Biochemist: The target is Elongator complex protein 2 from Histoplasma.

Target sequence: MERSVPRAFATAGRDKTVKLWMQEQGQDQRGSFTCKGTISLPSPVTAIDILPMVIGGDRIYLAVGLDTGRISVHAFAIDGLGEAREVMALPALECPSKAITQVAWRPVGVEGKEVNEVYELALASEDSSLRVIRISDL

Starting nanobody: QVQLVETGGGLVQPGGSLKLSCAASGSIGSFDRMGWYRQAPGKQRELVATMNIIGREKSEDSVKGRFTISRDNAKNTVYLQMNSLKPEDTAVYYCNAIELTPDRPEYWGQGTQVTVSS

In silico complex, binder last:
Amino acid sequence: MERSVPRAFATAGRDKTVKLWMQEQGQDQRGSFTCKGTISLPSPVTAIDILPMVIGGDRIYLAVGLDTGRISVHAFAIDGLGEAREVMALPALECPSKAITQVAWRPVGVEGKEVNEVYELALASEDSSLRVIRISDL
Amino acid sequence: QVQLVETGGGLVQPGGSLKLSCAASGSIGSFDRMGWYRQAPGKQRELVATMNIIGREKSEDSVKGRFTISRDNAKNTVYLQMNSLKPEDTAVYYCNAIELTPDRPEYWGQGTQVTVSS
Repeated sequence: MERSVPRAFATAGRDKTVKLWMQEQGQDQRGSFTCKGTISLPSPVTAIDILPMVIGGDRIYLAVGLDTGRISVHAFAIDGLGEAREVMALPALECPSKAITQVAWRPVGVEGKEVNEVYELALASEDSSLRVIRISDL
Repeated sequence: QVQLVETGGGLVQPGGSLKLSCAASGSIGSFDRMGWYRQAPGKQRELVATMNIIGREKSEDSVKGRFTISRDNAKNTVYLQMNSLKPEDTAVYYCNAIELTPDRPEYWGQGTQVTVSS
């Protein structure tokens, strides 16, 4: 059985924002969820997905799809000390032409001695396309 | 059909600087990882620095602080700024790129010579 990620979820607001929420694991075992970061987007958000693992012991990645077909990836520190940071805007040539209906991560695993971890991101759109990209070394 | 073309190599004195460029042609898609490897005479090809599409870098310890990798994703181009060059940096420098698509095709350039000598 794989290791679980910290309890976390993302919310997309009508104000073109995405917030990442994580459950605190402190002295209070029933800790509430706290917002670890907020992202402002240029268009309405139509799809989001959290990579279901902590990368490098210190960060969580979130994929965001917009009603324009644009895709971006954002990083959050798990300790909550920094704002979410856009780490990639997928080049327009790689993006679908209409609203993103779903984004989904899939870790592909470690090949050989762990030098080139690869992660898949699947993108579905109202333009009827399904596209897959692979990104190494998150 | 994808071709990687390196430019910017040459002869430079110790302590000098060079900037390598590598442009990809023949591809209408984007690359996940682009970067640089080098091979000195009699030695194996070794990593110098790479950067993936989200900007994550890897570099050999001996070049940290002296070499800076950067990318222009819209032009499918990667750069290597090499400062404080030493004779041991003398090598053929090869551009390397891996496409963003699931089958991850890998490409290599023909290489450009960098010589650091008095």

Structural biologist: All the structures and binding outcomes here are predictions, with no measurements behind them.

Biochemist: What does R104W, in the nanobody's CDR3, do?

Structural biologist: It is predicted to impair binding severely. R104 lies against target V118 and R134 and hydrogen bonds to the R134 backbone. With tryptophan, the nanobody cannot be placed reliably. A rigid ring may be a poor substitute for a long, flexible hydrogen bond donor. The starting nanobody remains the working design.

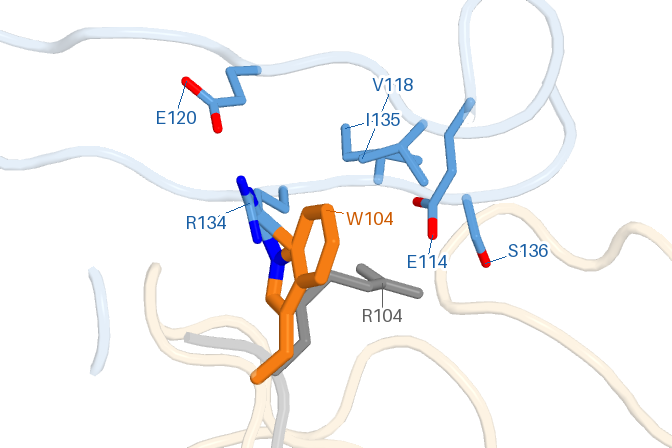
R104W beside target V118 and R134, with the old side chain gray, the new one orange and target residues blue. Dashes in these pictures mark polar contacts in a single prediction; a bond that most other predictions lack is treated as absent in the text.

Biochemist: And R56G, in CDR2?

Structural biologist: That is a large predicted loss, so R56 stays. Although it sits near the like charge of target R59, it rests on target L138 and hydrogen bonds to its backbone. The glycine design gives no dependable complex. Losing those contacts and loosening the loop may outweigh any relief from repulsion.

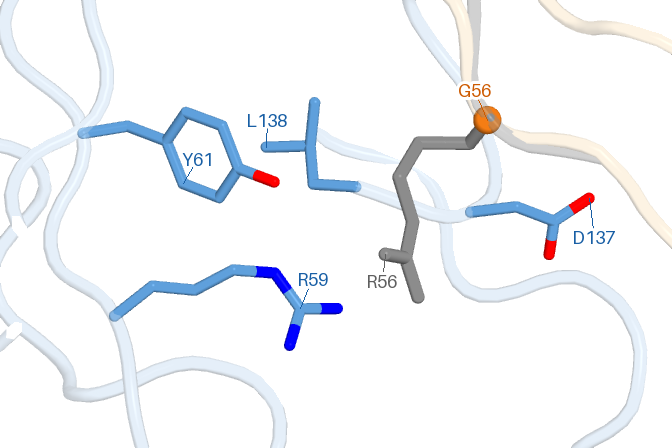
R56G, overlaid on the earlier design's pose, near target R59 and L138.

Biochemist: How does P102A in CDR3 fare?

Structural biologist: The modelled interface improves, and P102A enters the working design. Like proline, alanine touches target V132 and R134, and its backbone hydrogen bonds to R134. The contacts therefore don't explain the gain, though removing proline's ring may let the loop settle more comfortably.

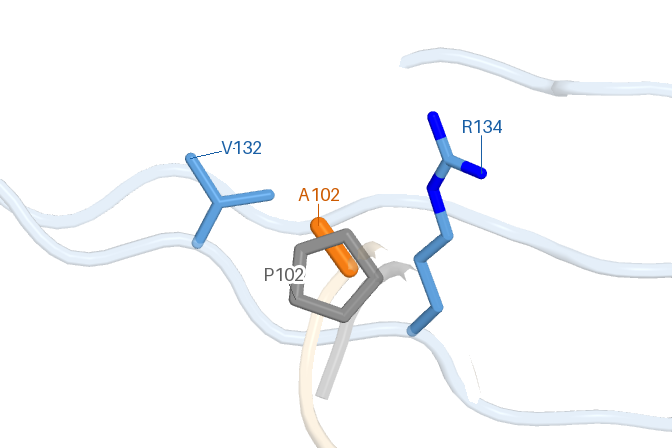
P102A beside target V132 and R134.

Biochemist: What about R33E in CDR1 with I98H in CDR3?

Structural biologist: The pair is expected to hurt badly and is dropped. R33 forms a salt bridge with target E114 and a hydrogen bond with N116. Glutamate instead bonds to target S136 and brings negative charge close to D137. Histidine loses I98's faint contact with target E111. Charge reversal beside acidic residues is a plausible cause, but the mutations aren't separated.

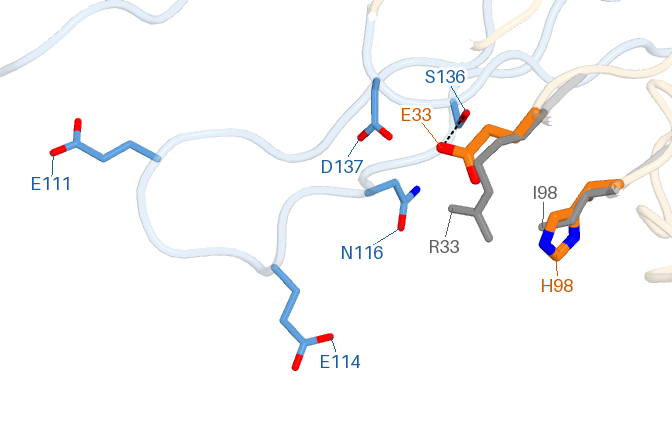
R33E and I98H with target E111, E114, N116, S136 and D137.

Biochemist: What happens with I54F in CDR2?

Structural biologist: This design is predicted to bind worse and is set aside. I54 occupies a hydrophobic patch of target Y61, V87, M88 and L138. Phenylalanine leaves Y61 and V87 for V73, A89, L90 and I135. Meanwhile, the binder's I53 loses target M88 and I135, suggesting that the larger ring fits at its neighbor's expense.

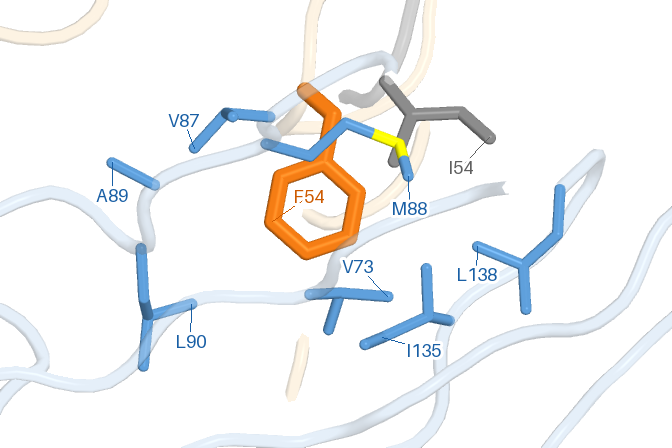
I54F among target V73, M88, A89, L90 and I135.

Biochemist: And R104N?

Structural biologist: The modelled interface deteriorates sharply, so arginine stays. In the working design, R104 makes a salt bridge with target E111, besides touching V118 and bonding to the R134 backbone. Asparagine merely rests against R134, probably because it lacks the reach and charge for the rest. The binder's R56 also loses its hold on target L138.

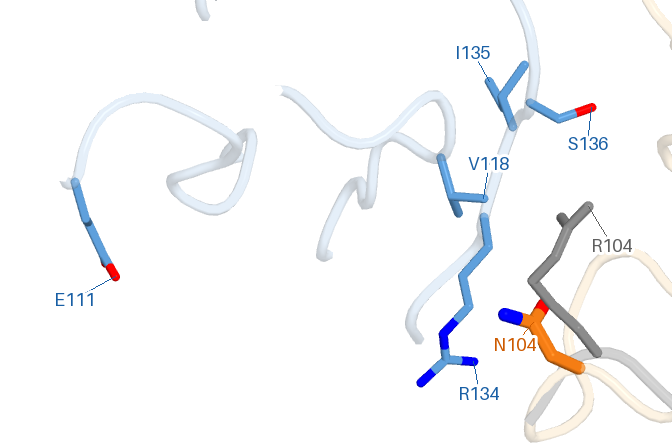
R104N near target E111, V118 and R134.

Biochemist: What if I54F and R104N come together?

Structural biologist: That gives a predicted loss, milder than with R104N alone, and the working design stands. The nanobody shifts on the target. F54 meets target M88, A89, L90 and I135, while N104 has only a hydrogen bond from its backbone to target R134. The binder's D32 and I98 gain contact with R134, but its S30 loses some of its grip on target E94. The rearrangement may partly compensate for the missing arginine.

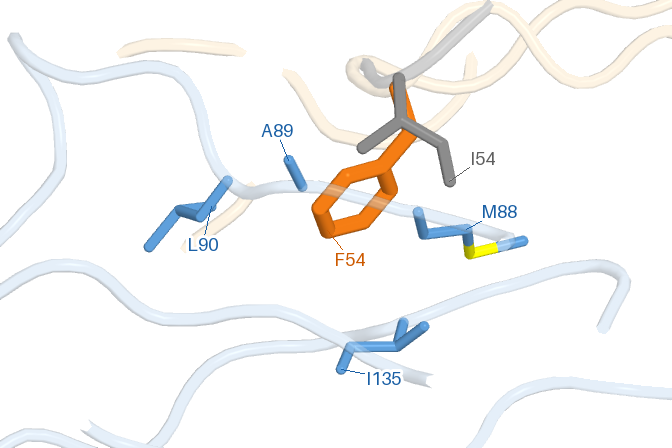
I54F near target M88, A89, L90 and I135, with the old binder overlaid on the new pose.

Biochemist: What about G29F in CDR1 with I54F?

Structural biologist: This pair is predicted to improve binding, and both join P102A in the working design. F54 now keeps isoleucine's partners, target Y61, V87, M88 and L138, and adds V73 and I135, while the binder's I53 retains its contacts. F29 only grazes target E94, much as glycine did. Since I54F alone is a predicted loss, F29 may help the ring sit differently, but its own contacts don't show how, and G29F isn't tried alone.

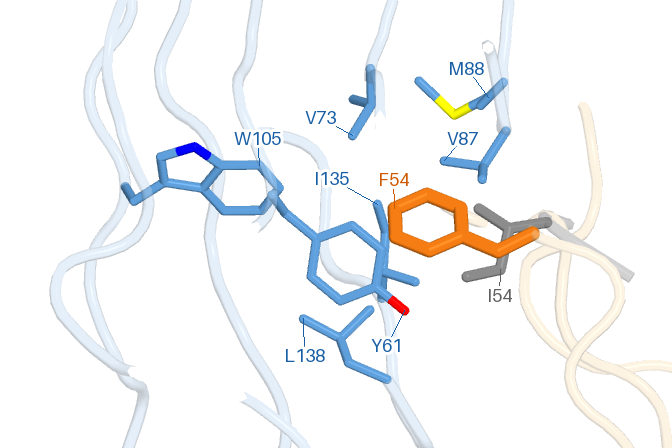
I54F among target Y61, V73, V87, M88, I135 and L138.

Biochemist: How do R104G and P105E in CDR3 fare?

Structural biologist: They are expected to hurt, and neither is kept. R104 now has a salt bridge with target E114, contact with V118, and hydrogen bonds to S136 and the R134 backbone. Glycine just brushes R134. Position 105 has no lasting target contact either way, so the missing arginine is the likelier cause, though that isn't isolated.

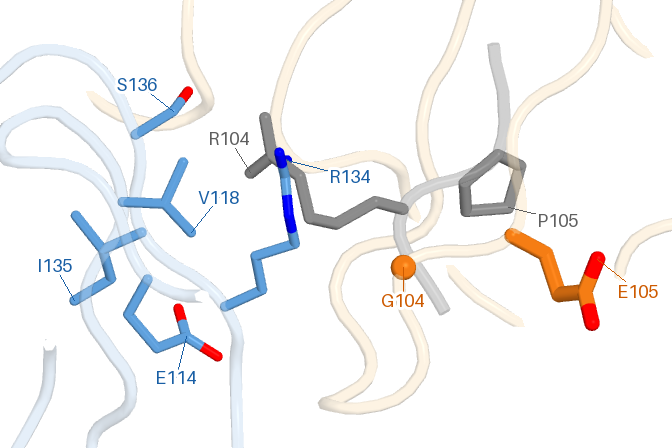
R104G and P105E with target E114, V118, R134 and S136.

Biochemist: And I98K with T101S, also in CDR3?

Structural biologist: The predicted loss is large, so both are discarded. I98 has no stable target contact, whereas lysine puts positive charge near target R134, which may repel it. Position 101 only skims the strand around target V132 as either residue. The binder's R104 also loses target V118 and its hydrogen bond to S136.

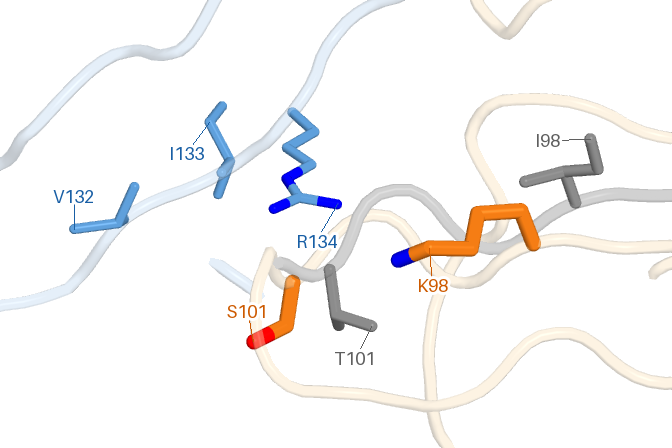
T101S and I98K near target V132, I133 and R134.

Biochemist: What does I28G in CDR1 do alongside I98K?

Structural biologist: That design is predicted to bind far worse and isn't kept. The binder's I28 makes only glancing contact with target E94, and its I98 has no persistent partner, yet the mutant has no trustworthy placement. Those sparse contacts don't explain the result.

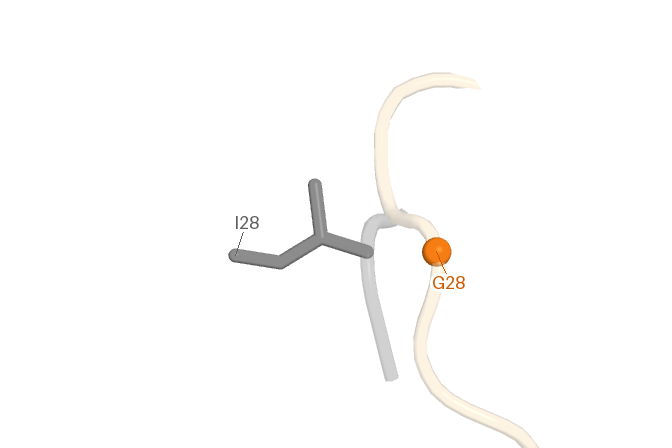
I28G, with the variant overlaid on the earlier design's pose.

Biochemist: And I98K with P105E?

Structural biologist: The modelled interface deteriorates greatly, leaving the working design unchanged. Neither position holds the target consistently, before or after. The binder's R104 loses its hydrogen bond to target S136, which hints at an indirect disturbance of CDR3.

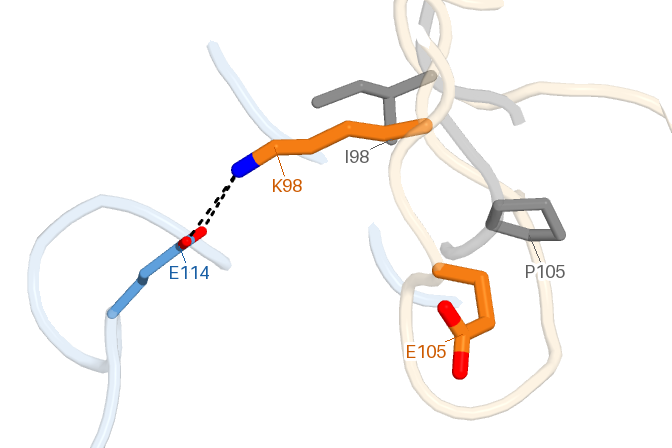
I98K and P105E with target E114.

Biochemist: What does I98K do by itself?

Structural biologist: It is predicted to impair binding severely, with no reliable complex, so I98 stays. This mutation alone could account for the losses in the pairs containing it. Since isoleucine makes no regular contact with the target, I infer that it supports the shape of CDR3, or that positive charge is poorly tolerated there.

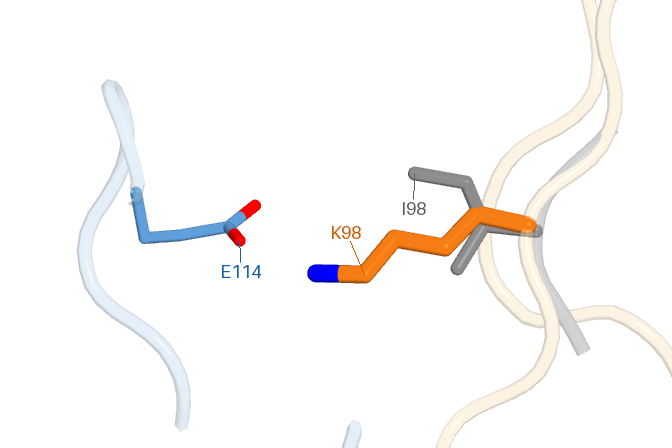
I98K, overlaid on the earlier design's pose, with target E114.

Biochemist: How about S30H in CDR1?

Structural biologist: It is a predicted loss, and serine is retained. S30 hydrogen bonds to target E94 through both backbone and side chain. Histidine preserves that bonding and also leans on target P91 and E94. The contacts don't explain the loss, although accommodating the ring may carry a cost.

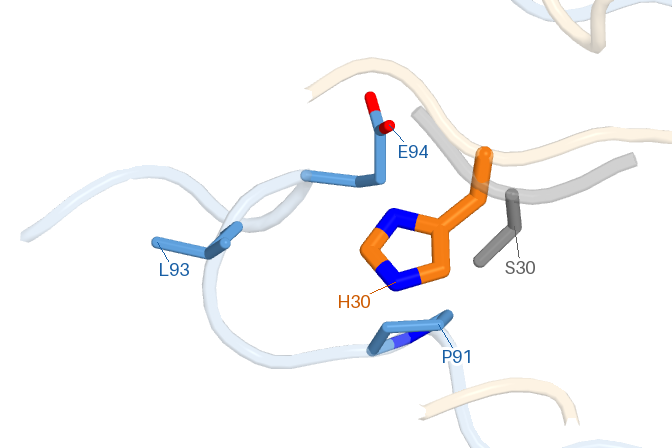
S30H beside target P91, L93 and E94.

Biochemist: And D32N in CDR1 with R104N?

Structural biologist: Together they are expected to hurt greatly, and neither is adopted. N32 keeps aspartate's contact with target I135 and hydrogen bonds to S136, adding a bond to the R134 backbone. N104 still touches target R134 but loses arginine's hydrogen bonds and its salt bridge with E114. R104N alone is a large predicted loss in an earlier design, so D32N need not be responsible.

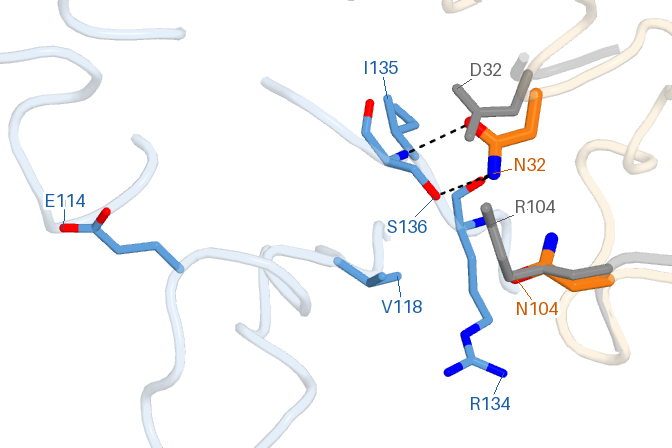
D32N and R104N with target E114, R134, I135 and S136.

Biochemist: Which design comes out best overall?

Structural biologist: The one carrying G29F, I54F and P102A. It is predicted to bind better than the starting nanobody, with moderate confidence in the modelled interface.

Its sequence is: QVQLVETGGGLVQPGGSLKLSCAASGSIFSFDRMGWYRQAPGKQRELVATMNIFGREKSEDSVKGRFTISRDNAKNTVYLQMNSLKPEDTAVYYCNAIELTADRPEYWGQGTQVTVSS

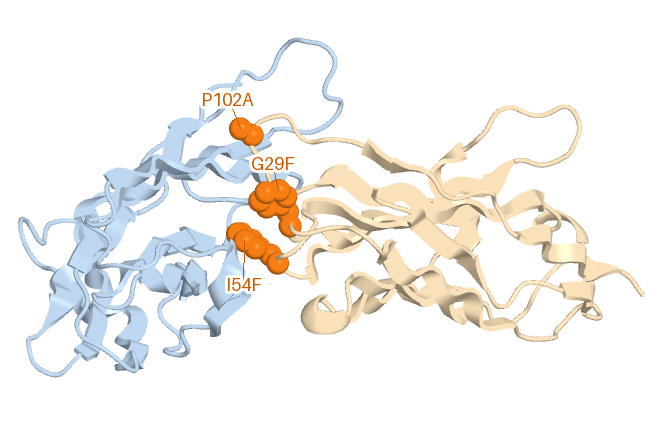
The final complex, with the target pale blue, the binder pale orange and side chains that differ from the start as orange spheres.

Biochemist: So what does this target want from a binder?

Structural biologist: The predictions favor a binder that follows the target from V132 to L138. In CDR3, L100 lies on target I133 and I135 and pairs backbone to backbone with R134, while alanine is preferred to proline at 102. Position 104 favors arginine, whose length and charge suit target V118, S136 and the nearby glutamates. The binder's polar D32 and N52 hydrogen bond around target S136, and its small S30 bonds to target E94.

The hydrophobic patch around target M88 and I135 suits nonpolar side chains at binder positions 53 and 54, with phenylalanine at 54 favored only alongside F29. Next to them, R56 covers target L138.

The predictions argue against replacing the binder's R104, cutting R56 back to glycine, putting histidine at 30 and, less certainly, placing an acid at 33. They also favor isoleucine over lysine at 98, even though that position scarcely meets the target.